# Nanobody design against a Physalacriaceae calcineurin-like phosphoesterase domain-containing protein

Target sequence: MADEYIHLATEHGPIHYQLVGVVYFGHSHFTSRYIDPSGTVWFNDGMVQGRRAAHEGHISNLNMLKDPTGKIPDAFIYRWLAA

Starting nanobody, numbered sequentially along the chain: QVQLVESGGGLVQAGGSLRLSCAVSGRTLSSYNMGWFRQAPGKEREFVAGIVPVDGRTYVADSAKGRFTISRDNAKNSVYLQMDSLKPEDTALYYCAATRLKIIGRRFYEPLMDYWGQGTQVTVSS

Backbone model:
């Protein structure tokens, strides 16, 4: 299960990350999911930004370890949250 | 704000070596995940190698594994790609790219890169 948030303690204070994307791979093809700040997930066939993204629902109701086509995660993408 | 300038490309015989450099200006290198991509004429740009500044973790594409090494020098604010055992199929325009995103996986992805250099040509003759 992918962690929605990552929290690290460092010598310069805490660092927080939020999951914003997952890249999936199978059968020589990539798909992706994007997660907005409210936890809403959008599915995209491929990696091309601005293409038709399909609304899927809230991350709490989805299995992020398999995309809608059965592909498995290749990468988890996090953005840094300012402390 | 952030500018990436590649250098070190050139013509080399098969089996030879080259070292590419990517100088980062405007911001410190430690703030970015850095990667190298390449594009041969008529082909899509593909991932070659990447380095994560926080823990020094590196990623290398399967086609370059064992032959290419990515490294960084924070004092010079630069990233390097050491290319050994070069093959004609390595001929391409090589790009340096950067992103603030934290990527946990096996590679960096072109659409996730925020900044790109203009590229340096590598030509490997047979």
């Amino acid at each position: 299960m992918a962690d929605e948030y990552i929290h690290l303690a460092t010598e310069h204070g805490p660092i927080h990350y939020q999951l914003v994307g997952v890249v999936y791979f199978g059968h020589s093809h990539f798909t992706s999911r994007y997660i907005d700040p409210s936890g809403t997930v959008w599915f995209n066939d491929g990696m091309v930004q601005g293409r038709r993204a399909a609304h899927e629902g809230h991350i709490s109701n989805l299995n992020m370890l398999k995309d809608p086509t059965g592909k498995i995660p290749d990468a988890f993408i996090y953005r840094w949250l300012a402390a | 704000q952030v500018q990436l300038v590649e250098s070190g490309g050139g013509l080399v015989q098969a089996g030879g070596s080259l070292r590419l450099s990517c100088a980062v200006s405007g911001r410190t290198l430690s703030s970015y995940n850095m990667g190298w991509f390449r594009q041969a004429p008529g082909k899509e740009r593909e991932f070659v190698a990447g380095i994560v500044p926080v823990d020094g973790r590196t990623y290398v594409a399967d086609s370059a594994k064992g032959r290419f090494t990515i490294s960084r020098d924070n004092a010079k604010n630069s990233v390097y790609l050491q290319m050994d055992s070069l093959k004609p199929e390595d001929t391409a325009l090589y790009y340096c790219a950067a992103t603030r995103l934290k990527i946990i996986g096996r590679r960096f992805y072109e659409p996730l890169m925020d900044y790109w250099g203009q590229g340096t040509q590598v030509t490997v003759s047979s």

All structures here, and all gains, losses and ties in binding, are computational estimates rather than measurements.

## Step 1: Y109F

Binder Y109, in CDR3, packs against target V23, F30 and A75 and hydrogen-bonds to D74. Is the Y109F variant expected to bind less well than the starting nanobody?

Yes, weaker binding is predicted, and the variant has no reliable pose. Phenylalanine lacks only the hydroxyl, which suggests that the bond to target D74 matters.

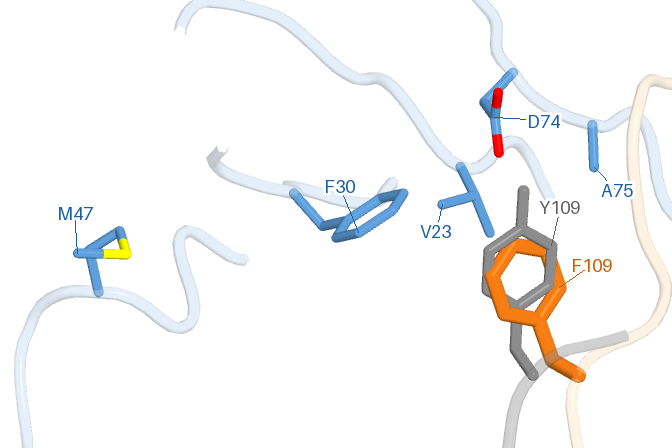
Y109F is shown with target V23, F30, M47, D74 and A75, with the old side chain gray, the new one orange and the target's residues blue. In every panel, a dashed line is a polar contact in that particular model; the discussion ignores those that don't recur across predictions.

## Step 2: L112K

Binder L112, in CDR3, rests on target I77. Is predicted binding better after L112K than in the parent sequence, the best design so far?

It is predicted to be worse, so the parent stays. The placement becomes uncertain, perhaps because a charged amine is a poor partner for isoleucine.

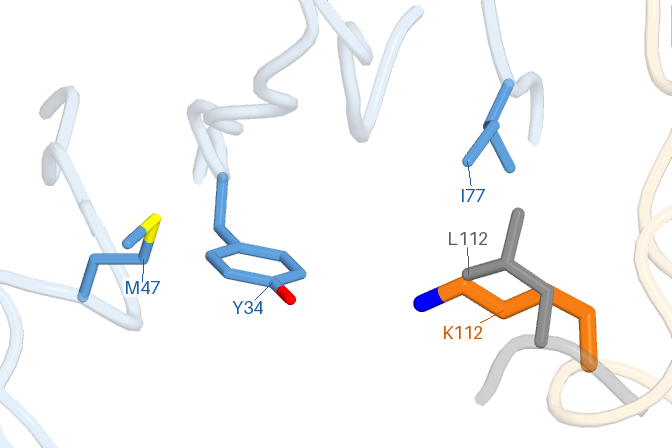
L112K is shown with target Y34, M47 and I77.

## Step 3: Y109E+P111N

In CDR3, binder Y109 reaches target V23, F30, A75 and D74, while P111 lies against target M47. What happens to modelled binding with Y109E+P111N?

It probably deteriorates, and no dependable arrangement emerges. Glutamate may repel target D74 and asparagine may suit methionine poorly, but their effects cannot be separated.

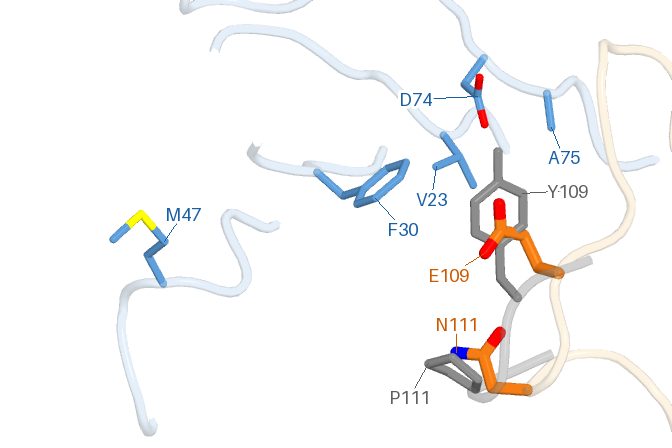
Y109E+P111N is shown with target V23, F30, M47, D74 and A75.

## Step 4: Y109K

Binder Y109 offers its ring to a nonpolar target patch and its hydroxyl to target D74. Is Y109K likely to harm binding?

Yes, it is predicted to be harmful, and the pose is left unresolved. Lysine could pair with aspartate, but that apparently cannot replace the tyrosine's fit.

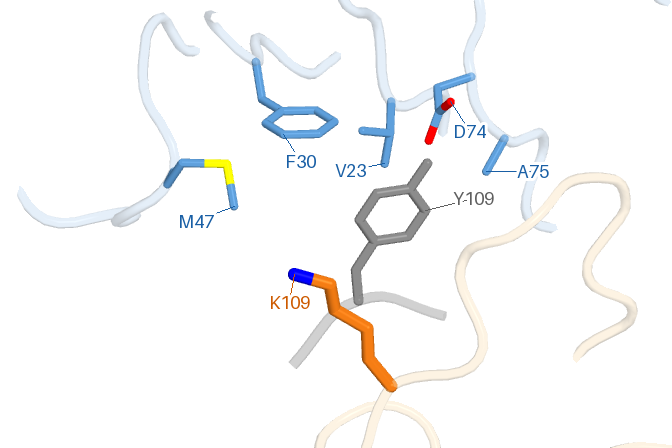
Y109K is shown with target V23, F30, M47, D74 and A75.

## Step 5: I103V+Y109T

CDR3 residue I103 touches target I77, and Y109 sits at target V23, F30, A75 and D74. Suppose someone claims that I103V+Y109T is predicted to bind better than the parent sequence. Should you agree?

No, it is predicted to bind worse, with no trustworthy placement. Both side chains shrink, and threonine's hydroxyl may fall short of target D74, though neither substitution is isolated.

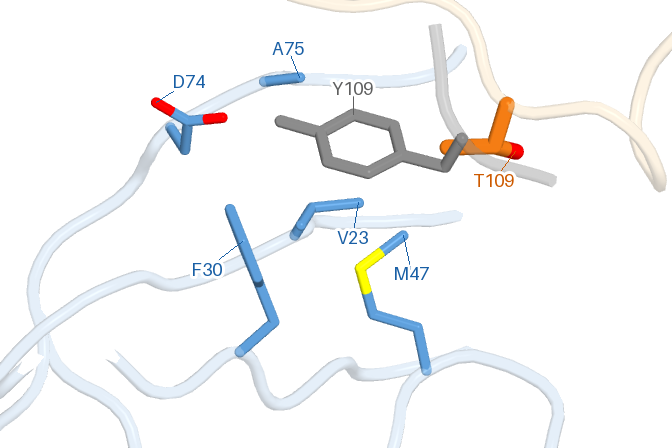
Y109T is shown with target V23, F30, M47, D74 and A75.

## Step 6: G105P+P111D

In CDR3, G105 grazes target D74 and A75, and P111 meets target M47. Does G105P+P111D outperform the parent sequence?

No, it is expected to underperform, and its position on the target is unclear. Proline may strain a bend that glycine allows, or aspartate may sit badly beside methionine.

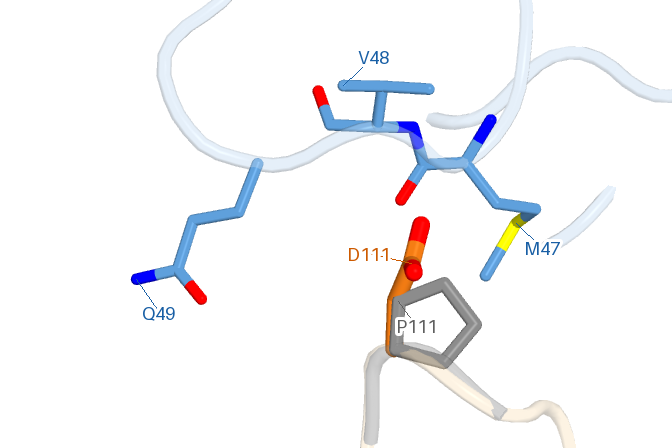
P111D, laid onto the parent's pose, is shown with target M47, V48 and Q49.

## Step 7: I104S+G105S

CDR3 residue I104 forms a backbone hydrogen bond with target F76 and leans on Y78. Binder G105 brushes target D74 and A75. Is weaker binding expected from I104S+G105S?

Yes, weaker binding is predicted, and no convincing pose appears. Lost nonpolar packing or reduced backbone freedom could be responsible.

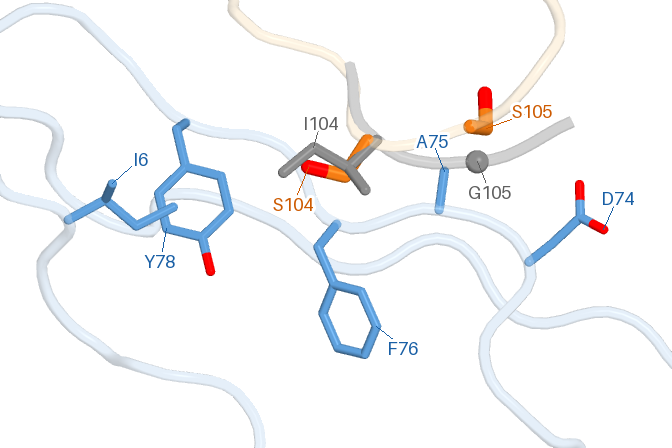
I104S+G105S is shown with target I6, D74, A75, F76 and Y78.

## Step 8: R106P

Binder R106, in CDR3, forms a salt bridge with target D74. Is computed binding better after R106P, or not?

It is predicted to be better, and this variant becomes the parent sequence. P106 packs against target D74 while binder R107 takes over the salt bridge. Proline may steady the loop in a shape that presents the neighboring arginine.

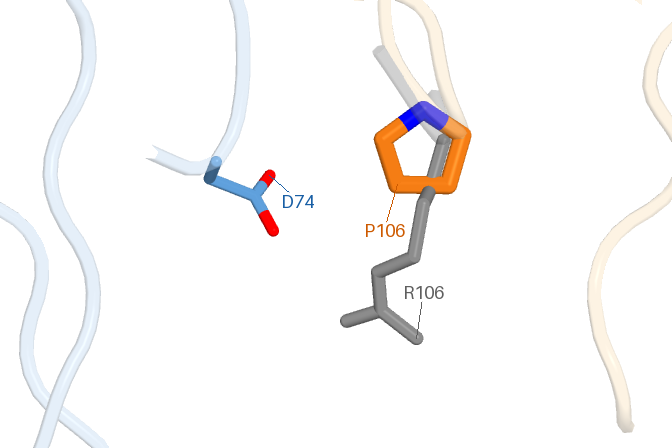
R106P is shown with target D74.

## Step 9: N33T

Binder N33, in CDR1, has no lasting contact with the target. What happens to predicted binding when N33T is added?

It probably improves, so N33T joins R106P in the parent sequence. T33 makes no lasting contact either, leaving the gain unexplained by the interface.

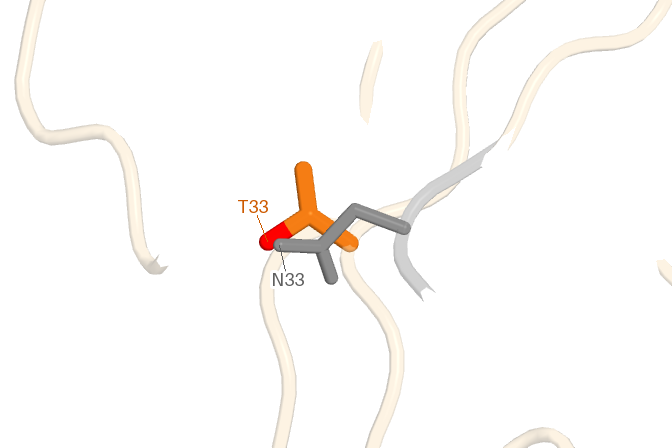
N33T is shown with no target residue near enough to draw.

## Step 10: L101F

CDR3 residue L101 lies against target I77 and R79. Is L101F likely to harm binding?

No, it is predicted to be about neutral, and the parent is retained. F101 keeps those partners and reaches target V20. There seems to be room for a ring, but extra contact need not bring a benefit.

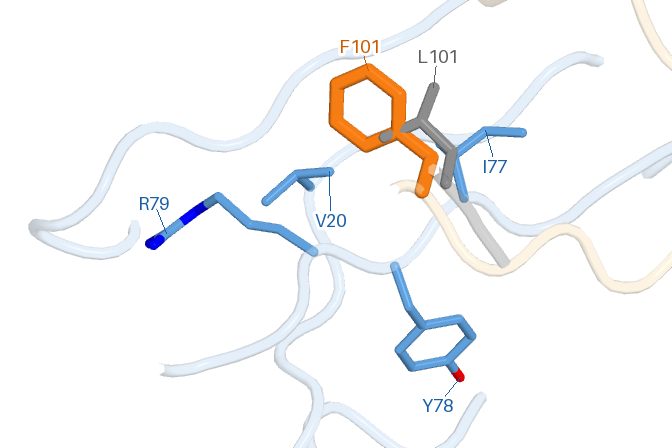
L101F is shown with target V20, I77, Y78 and R79.

## Step 11: I104F

Binder I104 packs on target Y78 and bonds through its backbone to F76. Would you agree with the claim that I104F is predicted to bind better than the parent sequence?

You should disagree, as it is computed to bind worse. F104 keeps both interactions and adds target I6, so the contacts do not explain the loss. Isoleucine's branched shape may simply fit better.

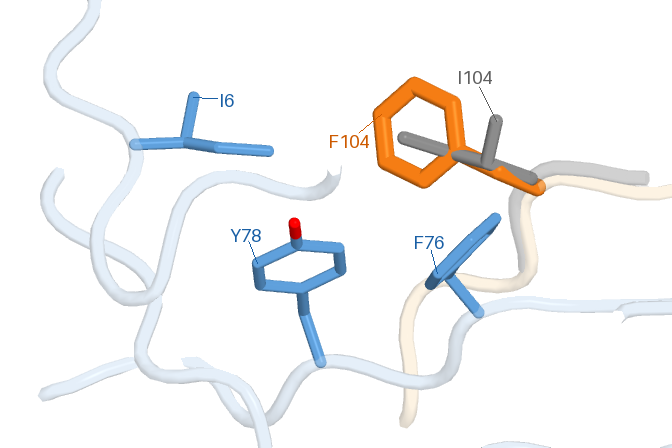
I104F is shown with target I6, F76 and Y78.

## Step 12: I103L+Y109N

In the current parent, binder I103 only skims target A75 and F76. Binder Y109 packs against target V23, F30, M47, A75 and D74, and hydrogen-bonds to D74. Does I103L+Y109N outperform this parent?

No, it is predicted to underperform by a wide margin. L103 meets target I77, but N109 retains just a glancing contact with V23. Losing the tyrosine is the likelier cause, given steps 1 and 4, although leucine's share is unknown.

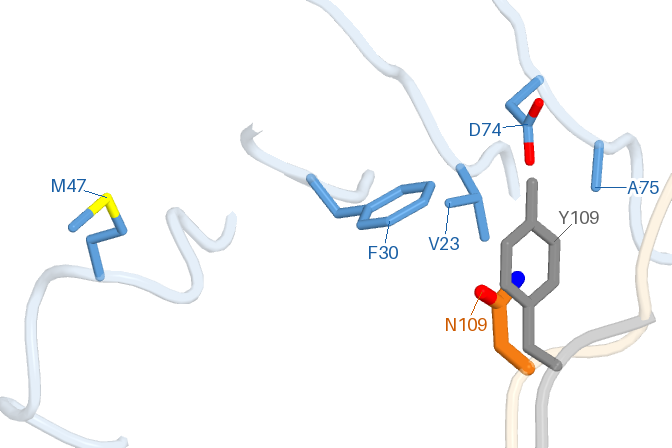
Y109N is shown with target V23, F30, M47, D74 and A75.

## Step 13: I104T+R107Y

Binder I104 engages target F76 and Y78, and R107, also in CDR3, supplies the salt bridge to target D74. Is the I104T+R107Y variant expected to bind less well than the parent sequence?

Yes, much weaker binding is predicted. T104 keeps the backbone bond and adds another hydrogen bond to the backbone of target F76, but stops packing on Y78. Y107 holds no steady contact. The lost packing and lost charge pair may both contribute.

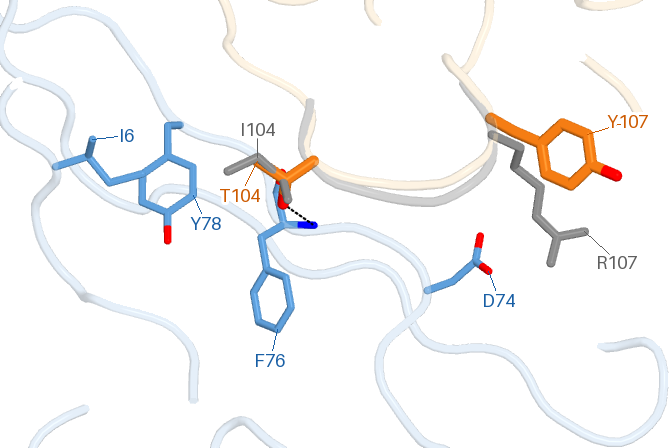
I104T+R107Y is shown with target I6, D74, F76 and Y78.

## Step 14: P53V+R107K

Binder P53, in CDR2, lightly touches target Y17, while R107 pairs with target D74. Is modelled binding better after P53V+R107K?

No, it is predicted to be worse. V53 loses its contact, and K107 merely brushes target F30, with no salt bridge. Binder R100 gains packing on target W80 without rescuing the variant. Arginine's reach and geometry may matter beyond its charge, though P53V could also be responsible.

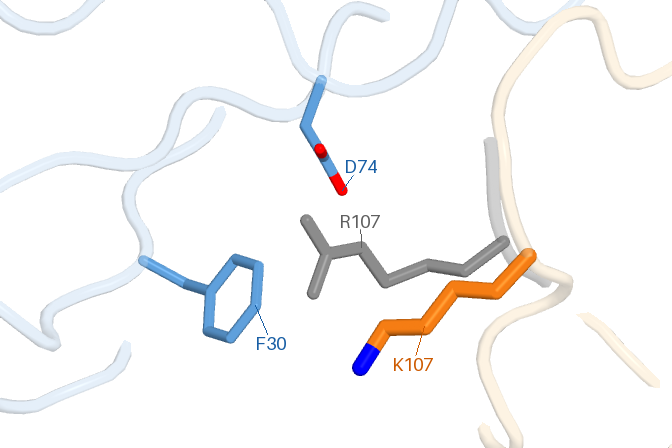
R107K is shown with target F30 and D74.

## Step 15: K102L+F108L

In CDR3, K102 packs against target I6 and Y17 and forms a backbone hydrogen bond with Y78. Binder F108 has no persistent target contact. What happens to computed binding with K102L+F108L?

It probably improves, and both substitutions enter the parent sequence. L102 keeps the backbone bond and packs on target Y17 and Y78. L108 remains out of contact, while binder L112 gains target M47. Leucine plausibly suits the aromatic surface better than lysine, but neither substitution can be credited alone.

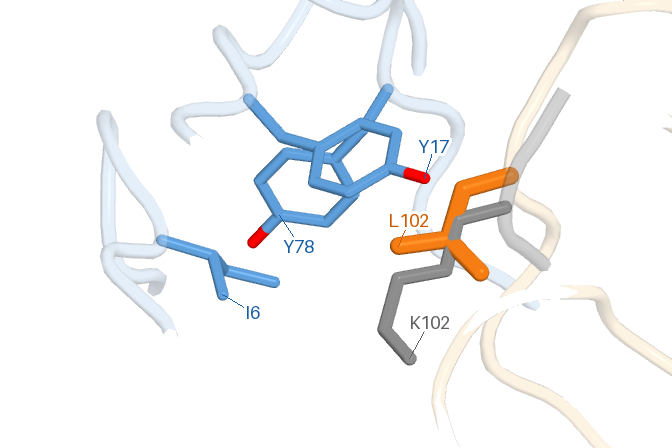
K102L is shown with target I6, Y17 and Y78.

## Step 16: Y109L

Binder Y109 now covers target V23, F30, M47 and A75 and still hydrogen-bonds to D74. Is Y109L likely to harm binding?

Yes, it is expected to be harmful, so the tyrosine stays. L109 only grazes target M47, and binder L112 loses its own contact there. Nonpolar character alone appears insufficient at this position.

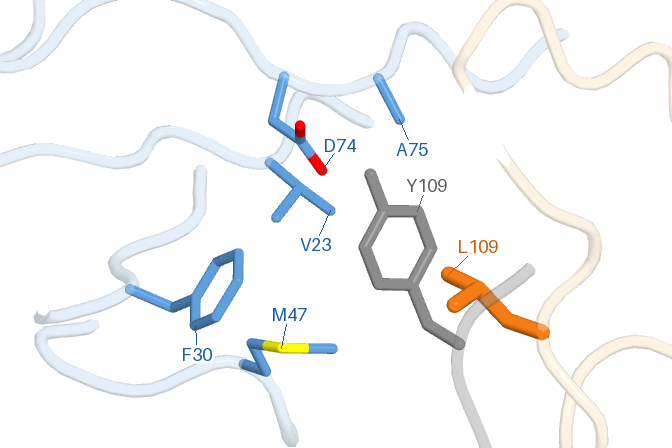
Y109L is shown with target V23, F30, M47, D74 and A75.

## What this target wants from a binder

The best design carries N33T+K102L+R106P+F108L. It is predicted to bind far better than the starting nanobody, with moderate confidence in the modelled interface.

Its sequence is: QVQLVESGGGLVQAGGSLRLSCAVSGRTLSSYTMGWFRQAPGKEREFVAGIVPVDGRTYVADSAKGRFTISRDNAKNSVYLQMDSLKPEDTALYYCAATRLLIIGPRLYEPLMDYWGQGTQVTVSS

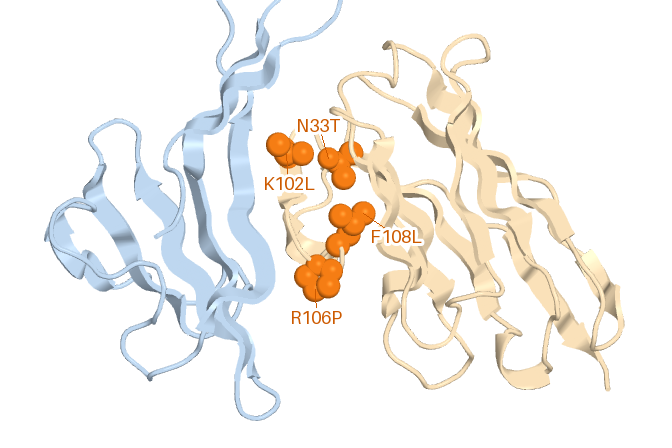
The whole final complex is shown with the target pale blue, the binder pale orange and the side chains that differ from the start as orange spheres.

The predictions favor a CDR3 that lies along the target strand from D74 to R79, with backbone hydrogen bonds from binder L102 to target Y78 and from binder I104 to target F76. Nonpolar side chains line this contact: leucine or phenylalanine at 101 against target I77 and R79, leucine at 102 against Y17 and Y78, and isoleucines at 103 and 104 against I77 and Y78, respectively. Binder P111 and L112 cover target M47, with L112 also reaching I77. Outside CDR3, binder S31 and V54 touch target W80 and L8.

Around target D74, the predictions favor proline at binder position 106, arginine at 107 for the salt bridge, and tyrosine at 109, which combines ring packing with a hydrogen bond. Threonine at 33 is also favored, as is leucine at 108 in company with L102, though neither holds a steady target contact.

They disfavor every tested replacement of Y109, as well as lysine at 112 and phenylalanine at 104. Polar residues at 104 or 111 and replacements of G105 or R107 also look best avoided, although that evidence comes only from paired substitutions.